The starting design is a nanobody (VHH) modelled against a helical patch on a DUF2853 domain-containing protein from a Verrucomicrobiales bacterium. All structures and outcomes here come from computed predictions of the interface, not from measurements.

Target: MSRLDDLMEQYISDLTEMGEPVDKKFLFAVVKACGPAIYRKDSSLVASSDPEELGRVKNNFLIGKLGLKDTEKVDAGLAEVAQKYSKPNKHRVVFYYLLARKFKKRAALMR

Starting design: EVQLQASGGGLVQAGGSLRLSCAASGRTDDILRVAWFRQAPGKEREFVTAILWFVDVPSYTDSVKGRFTISRDNAKNTVYLEMNSLKPEDTAVYYCATKALVYDSSIGRSIFYDYWGQGTQVTVSS

Predicted starting complex, target first:
Amino acid sequence: MSRLDDLMEQYISDLTEMGEPVDKKFLFAVVKACGPAIYRKDSSLVASSDPEELGRVKNNFLIGKLGLKDTEKVDAGLAEVAQKYSKPNKHRVVFYYLLARKFKKRAALMR
Amino acid sequence: EVQLQASGGGLVQAGGSLRLSCAASGRTDDILRVAWFRQAPGKEREFVTAILWFVDVPSYTDSVKGRFTISRDNAKNTVYLEMNSLKPEDTAVYYCATKALVYDSSIGRSIFYDYWGQGTQVTVSS
Repeated sequence: MSRLDDLMEQYISDLTEMGEPVDKKFLFAVVKACGPAIYRKDSSLVASSDPEELGRVKNNFLIGKLGLKDTEKVDAGLAEVAQKYSKPNKHRVVFYYLLARKFKKRAALMR
Repeated sequence: EVQLQASGGGLVQAGGSLRLSCAASGRTDDILRVAWFRQAPGKEREFVTAILWFVDVPSYTDSVKGRFTISRDNAKNTVYLEMNSLKPEDTAVYYCATKALVYDSSIGRSIFYDYWGQGTQVTVSS
């Protein structure tokens, strides 16, 4: 099992490779929002090519946690992040971080 | 760019206590985490404990849980390792190290660097 500090390093590595800003405190807020799922092989990654997986991300995270409305803008933003994060193994934390930044929902996760 | 100064080692009887300090200077805003490692004679260096610099989240190797406590004092840029209930098996040179996220202009992005302090000897007599 990877330690949290090892996982943080992997998340930051992915962000820097994509040229993304690294907001460490916000990244940790996303870690807390994902909870212990980050340590399990099945739930620590996102299959961003799977429409059912993306539907769960939209409904549970974007709408449920971040309070976004079910709109075409949400669908487009989800697809854009899925395309930008092109690594074969996509960390859920990084995927959620990119989404929350895209929709300007930093404050929603920092409470 | 980050300098580390470890101190507080010494000789102590089994069951005793020591406090190690790791003072950071230089580009301390780059620091992601501070960790303690130890190396006993004839053994490989092993992870002991770490704390994330930007939040107060510690982690510990199993053999020290409940006996060692890591903490930080942001005003002094210093991390402390409180070692209690010391055992002869804890005898080692203790190193503090940091992992920092540093902008590398040659590739146009940030990368990780490891910075190491000098070791401090901890000896636990039976």

Numbering runs sequentially along each chain, with no antibody scheme. In the binder's CDR1, the I31 backbone hydrogen-bonds to target K24, L32 lies against target I12 and K24, and R33 forms a salt bridge with target D5. In CDR2, F54 meets target M8, K24 and K25, while V55 and V57 rest on target F28. In CDR3, K99 forms a salt bridge with target E9, L101 contacts target I12 and V22, and F112 covers target E9 and I12.

Mutations are always in the binder. Each trial is compared with the baseline, the best design up to that point.

## Trial 1: V55F, S110I

Rate V55F with S110I: helps, hurts, or neutral?

Prediction: Hurts, badly. In the baseline, V55 rests on target F28 and S110 grazes target T16. Both replacements add greasy bulk, which could demand a different fit, but the variant cannot be placed reliably enough to tell.

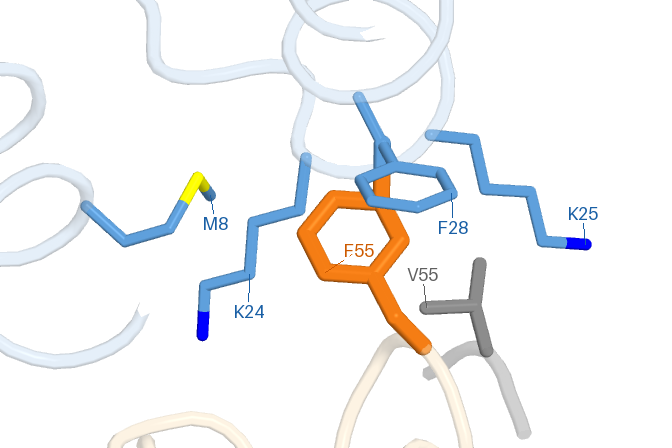
V55F beside target M8, K24, K25 and F28, with the old side chain gray, the new one orange and target residues blue. Each close-up shows one of several predicted models, with close polar atoms joined by dashes; the text counts only contacts that most of the models share.

## Trial 2: L52I, L101Y

How does predicted binding shift, if at all, with L52I and L101Y?

Prediction: It shifts far downward. L52 sits at the edge of target L4 and D5, and L101 meets the nonpolar target I12 and V22. Tyrosine's long, polar-tipped ring may suit that pair less than leucine does, though no dependable complex emerges.

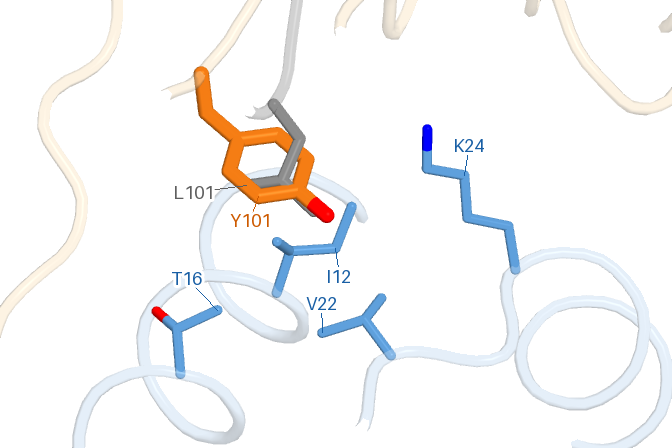
L101Y near target I12, T16, V22 and K24.

## Trial 3: D30S, I107T

Do D30S and I107T improve predicted binding?

Prediction: No, they make it much worse. D30 only brushes target K24, and I107 has no lasting contact. Losing a negative charge near a lysine might matter, but such faint contacts do not explain why the modelled placement becomes uncertain.

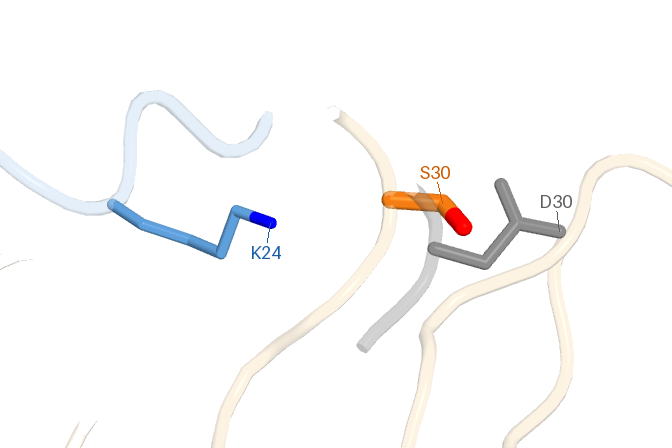
D30S near target K24.

## Trial 4: S110Y, I111V

Does pairing S110Y with I111V help, hurt, or change nothing?

Prediction: It hurts greatly. These CDR3 residues are peripheral: S110 skims target T16, and I111 makes no consistent contact. Tyrosine adds a ring and valine removes a carbon, possibly altering the loop, but the variant's position is unresolved and the contacts offer no explanation.

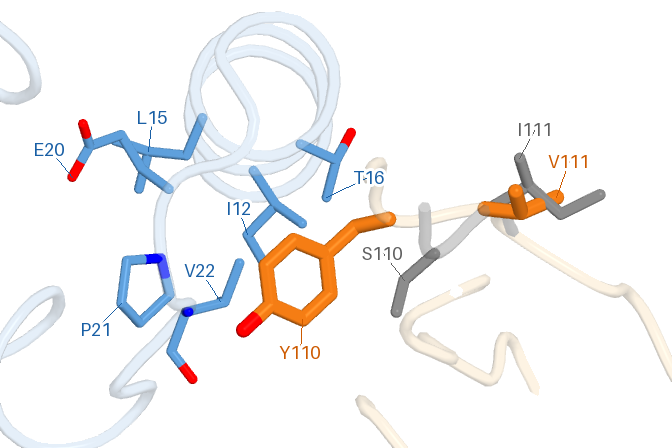
S110Y and I111V, laid onto the earlier design's pose, near target I12, L15, T16 and V22.

## Trial 5: D30T, F54Y, F112I

Which way, if any, does predicted binding move with D30T, F54Y and F112I?

Prediction: Sharply downward. Besides removing the charge near target K24, this changes two interface rings. F54, against target M8, K24 and K25, gains a hydroxyl, while F112 gives up its flat face over target E9 and I12. Without a trustworthy model, the effects cannot be separated.

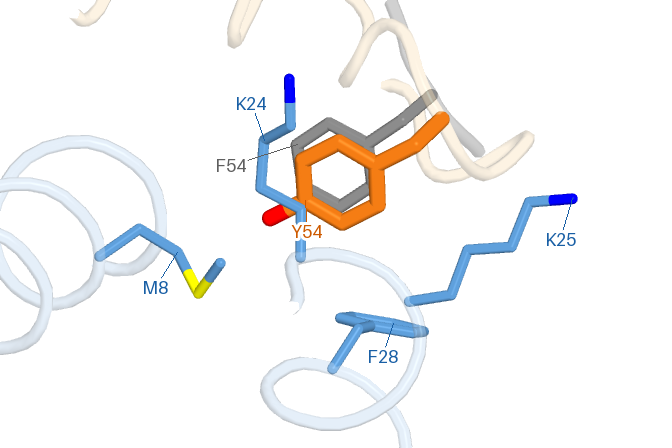
F54Y among target M8, K24, K25 and F28.

## Trial 6: F54R, F112I

Do F54R and F112I strengthen predicted binding?

Prediction: No, they weaken it severely, and no clear binding arrangement remains. Arginine at 54 would bring positive charge beside target K24 and K25, where repulsion is plausible. F112I again removes the ring over target E9 and I12, so either mutation could be responsible.

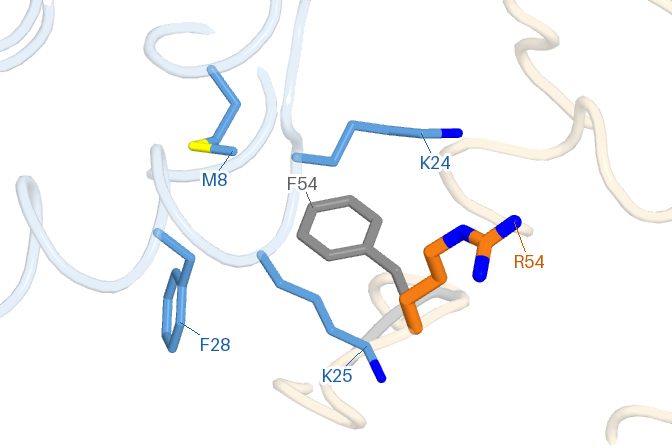
F54R, laid onto the earlier design's pose, among target M8, K24, K25 and F28.

## Trial 7: R33N, F112W

Rate R33N with F112W: helps, hurts, or neutral?

Prediction: Helps, by a large margin, and this becomes the baseline. N33 replaces the salt bridge to target D5 with a hydrogen bond. W112 still covers target E9 and I12 and adds a hydrogen bond to target S13, something tryptophan's ring NH allows and phenylalanine's ring cannot offer.

Neighbours adjust too. Binder L32 trades target I12 for M8 and E9, and L52 settles against target D5. Binder F54 loses target K25, and K99 loses its salt bridge to target E9. The gain despite two lost salt bridges suggests that fit matters more than charge pairing here, though neither mutation can be credited alone.

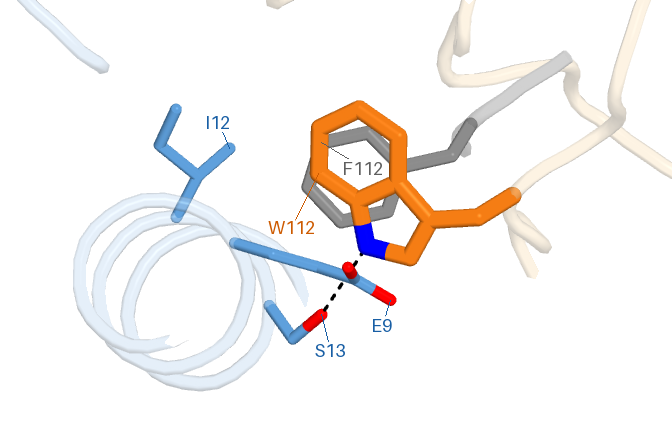
F112W with target E9, I12 and S13.

## Trial 8: V55W, L101H, S110R

How does predicted binding shift, if at all, with V55W, L101H and S110R?

Prediction: It shifts upward, and all three are carried forward. In the baseline, V55 touches target K25 and F28. The broader W55 spans target M8, K24 and F28 and hydrogen-bonds to the K24 backbone. H101 reaches target I12 as well as T16, where leucine now reaches only T16. R110, like serine, hardly meets target T16.

Binder F54 regains target K25, while L32 loses target M8. Tryptophan's nonpolar breadth and hydrogen bond make it a plausible contributor, but it is not tested alone.

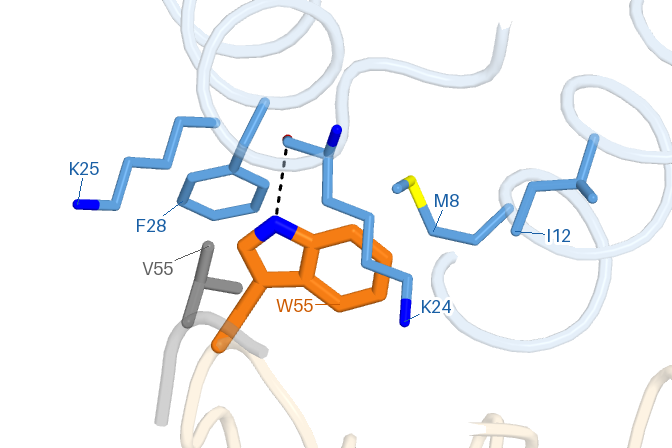
V55W among target M8, I12, K24, K25 and F28.

## Trial 9: L52H, S59N

Do L52H and S59N improve predicted binding?

Prediction: No, they make it far worse. L52 lies against target L4 and D5, and S59 against target S2. A polar ring may fit the leucine site poorly, or asparagine may need more room than serine, but the modelled complex is too uncertain to say.

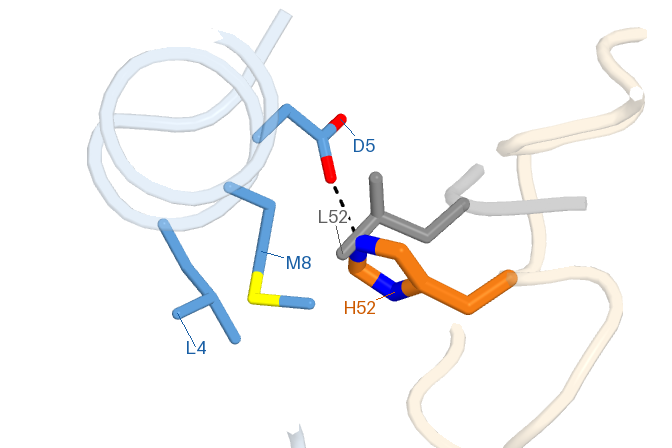
L52H near target L4, D5 and M8.

## Trial 10: L32N, W55Y

Is L32N with W55Y helpful, harmful, or neutral?

Prediction: Very harmful, with no convincing placement. Asparagine replaces the nonpolar L32 against target E9. Tyrosine keeps position 55 aromatic, but it is narrower and puts its hydrogen-bond donor elsewhere, so it may not both cover target M8 and F28 and reach the target K24 backbone.

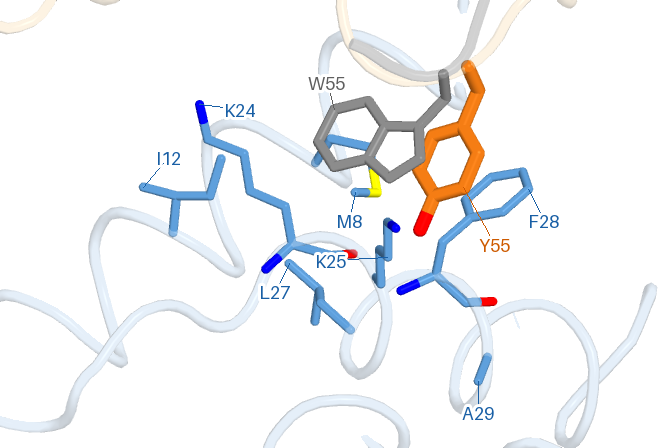
W55Y, laid onto the earlier design's pose, near target M8, K24, K25 and F28.

## Trial 11: N33R, W55V, H101Y

What happens to predicted binding with N33R, W55V and H101Y?

Prediction: It falls steeply, and the binder's position becomes doubtful. Two starting residues return: arginine facing target D5, and valine, whose side chain cannot hydrogen-bond to the target K24 backbone. Tyrosine also enlarges the residue against target I12 and T16. The loss is consistent with the earlier gains but isolates none of them.

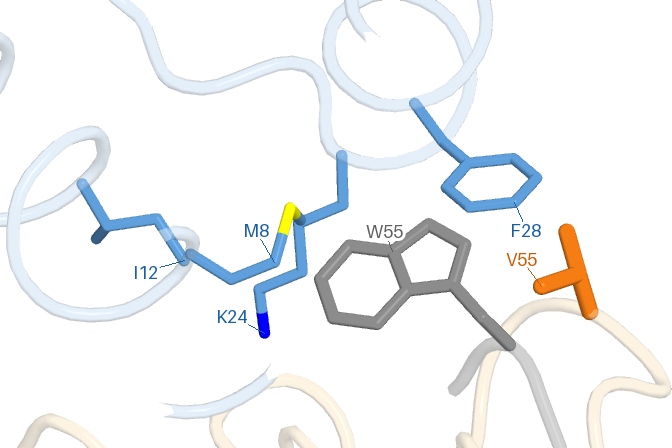
W55V near target M8, I12, K24 and F28.

## Trial 12: V57I, Y113Q

Do V57I and Y113Q improve predicted binding?

Prediction: No, they are roughly neutral, and the baseline stays. I57 keeps valine's contact with target F28 and, one carbon larger, also reaches target L4. Neither residue at 113 holds a contact, while binder R110 moves onto target T16. Extra contacts need not bring a predicted gain.

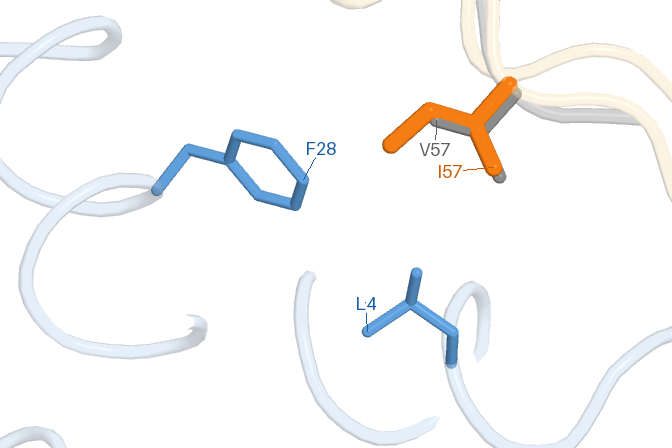
V57I with target L4 and F28.

## Trial 13: L52F, F54Y

Rate L52F with F54Y: helps, hurts, or neutral?

Prediction: Hurts, heavily. F52 keeps target L4 and D5 and adds M8, but Y54 retains only target K24, losing K25. Binder D29 loses its backbone hydrogen bond to target K24, W55 loses its bond to that lysine's backbone, and L32 leaves target E9. The added bulk may push the loops out of register, gaining one contact at the cost of several.

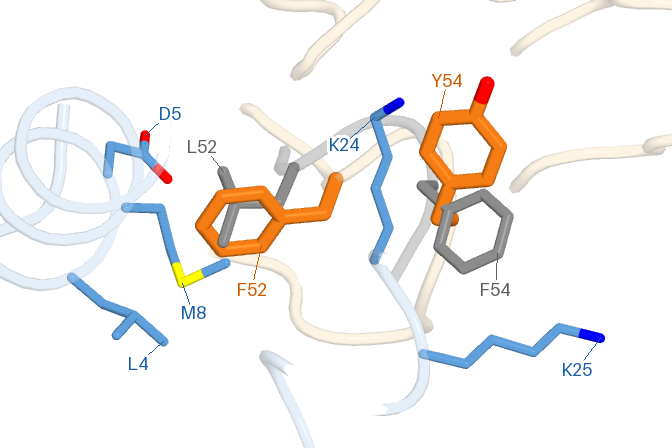
L52F and F54Y with target L4, D5, M8, K24 and K25.

## Trial 14: D29N, L32I, F54I

How does predicted binding shift, if at all, with D29N, L32I and F54I?

Prediction: It shifts far downward, leaving no reliable pose. D29 bonds to target K24 through its backbone, which asparagine could preserve, though the charge goes. Isoleucine branches closer to the backbone than L32, which meets target E9, and lacks the flat face F54 presents to target K24 and K25. Even conservative-looking swaps may spoil the fit.

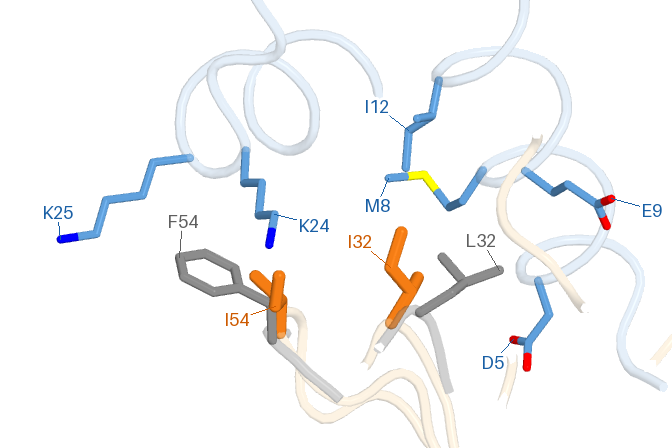
L32I and F54I, laid onto the earlier design's pose, near target M8, E9, I12, K24 and K25.

## Trial 15: L32H, L52V, S59N

Do L32H, L52V and S59N raise predicted binding?

Prediction: No, they lower it greatly. The binder adopts a different pose, in which none of the three new residues holds a contact. The originals meet target E9, L4 and D5, and S2, respectively. The two leucines may help seat the binder, although S59N could also contribute to the loss.

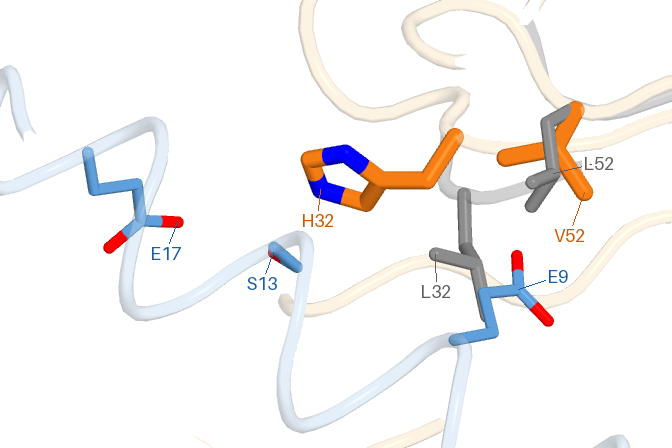
L32H and L52V, with the old binder laid onto the new pose, and target E9, S13 and E17.

## Trial 16: N33R, W55V, W112F

Do N33R, W55V and W112F together help, hurt, or make no difference?

Prediction: They hurt badly, and the pose is unsettled. Of the accepted mutations, only H101 and R110 remain. Neither valine nor phenylalanine can supply the tryptophans' hydrogen bonds to the target K24 backbone and S13, and arginine again faces target D5. H101 and R110 appear insufficient on their own.

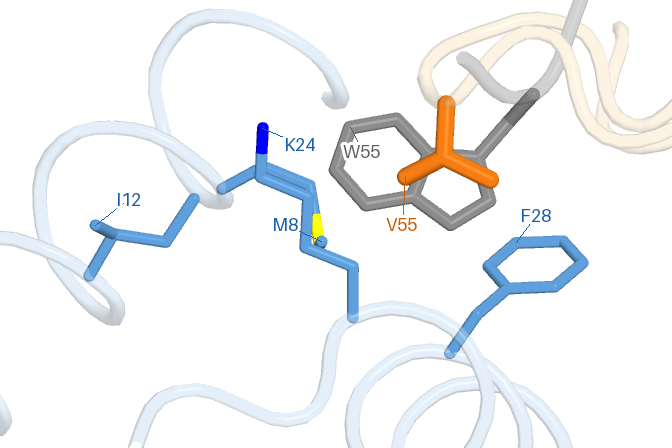
W55V beside target M8, I12, K24 and F28.

## Trial 17: F54Y, W55F, H101L

Where does predicted binding go with F54Y, W55F and H101L?

Prediction: Far down, with no credible complex to inspect. F55 lacks the donor for the target K24 backbone, Y54 adds a hydroxyl by target K24 and K25, and leucine returns near target T16. Every variant carrying F54Y fares poorly, though always alongside other mutations.

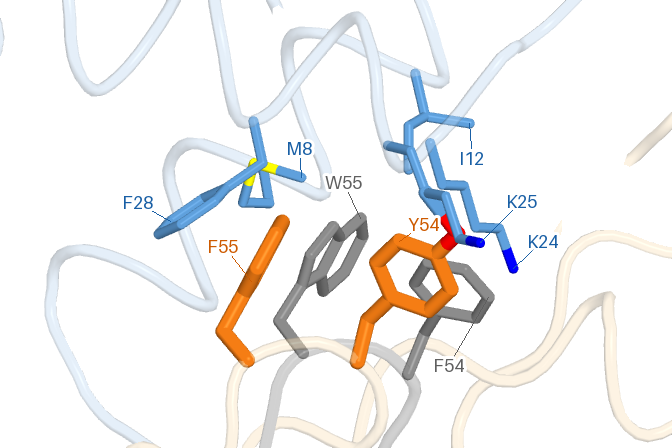
W55F and F54Y near target M8, I12, K24, K25 and F28.

## Trial 18: D29E, K99Y, W112Q

Do D29E, K99Y and W112Q improve predicted binding?

Prediction: No, they make it much worse, and the placement is ambiguous. D29E lengthens a residue that meets target K24 through its backbone, and K99Y removes a positive charge beside target E9. Glutamine at 112 could still hydrogen-bond to target S13, but it lacks a broad ring to cover target E9 and I12.

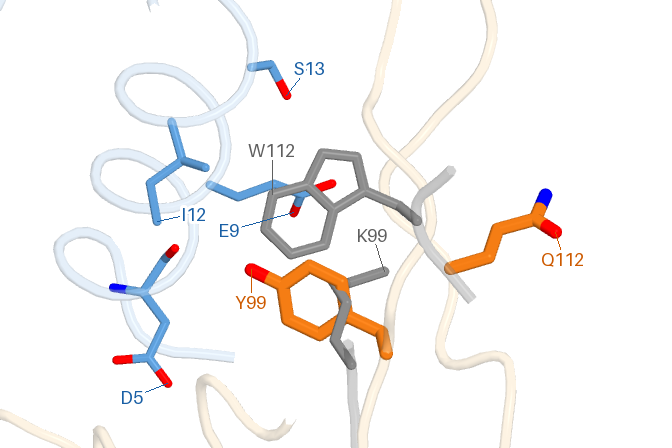
W112Q and K99Y, laid onto the earlier design's pose, near target D5, E9, I12 and S13.

## Trial 19: A50R, W112L

Rate A50R with W112L: helps, hurts, or neutral?

Prediction: Hurts, severely. A50 only just reaches target D5; arginine offers a complementary charge but may lack room. Leucine keeps position 112 nonpolar while giving up the ring and the hydrogen bond to target S13. No firm pose shows which matters more.

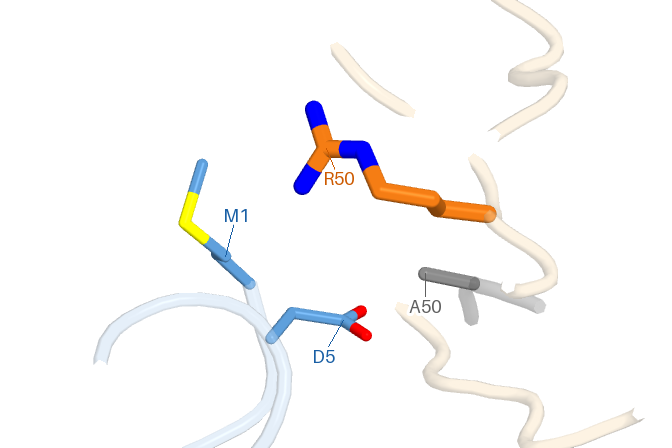
A50R near target M1 and D5.

## What the predictions favor

The best design is the one from trial 8, carrying R33N, V55W, L101H, S110R and F112W. It is predicted to bind far better than the start, with moderate confidence in its modelled interface.

Final design: EVQLQASGGGLVQAGGSLRLSCAASGRTDDILNVAWFRQAPGKEREFVTAILWFWDVPSYTDSVKGRFTISRDNAKNTVYLEMNSLKPEDTAVYYCATKAHVYDSSIGRRIWYDYWGQGTQVTVSS

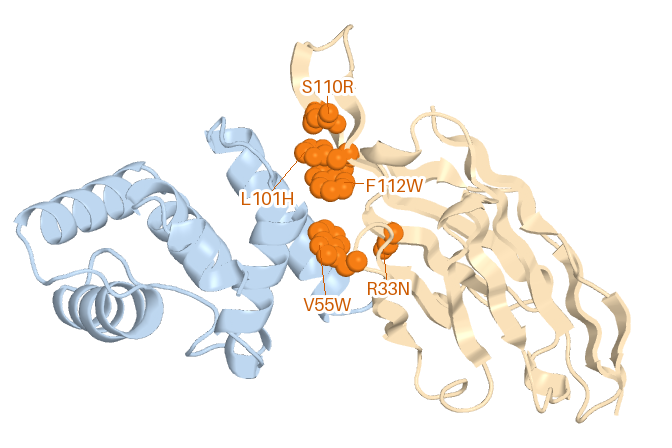
The final complex, with the target pale blue, the binder pale orange and side chains that differ from the start as orange spheres.

Mutations always come in groups, so preferences at single positions are inferences. The predictions favor two broad rings that also donate hydrogen bonds: binder W55 across target M8, K24 and F28, bonded to the K24 backbone, and binder W112 over target E9 and I12, bonded to S13. They also favor a compact polar residue, N33, facing target D5, and a modest ring, H101, against target I12 and T16.

Around these, the favored design keeps nonpolar side chains of the original shape: L32 against target E9, L52 against target L4 and D5, and F54 along target K24 and K25. Valine or isoleucine at 57 suits target F28. Binder D29's backbone holds target K24, K99 lies beside target E9, and S59 and framework F47 meet target S2 and M1.

The predictions argue against replacing either tryptophan with something smaller, reshaping binder positions 32, 52 and 54, or adding arginine simply because a target acid is nearby. They favor close-fitting nonpolar surfaces secured by well-placed hydrogen bonds.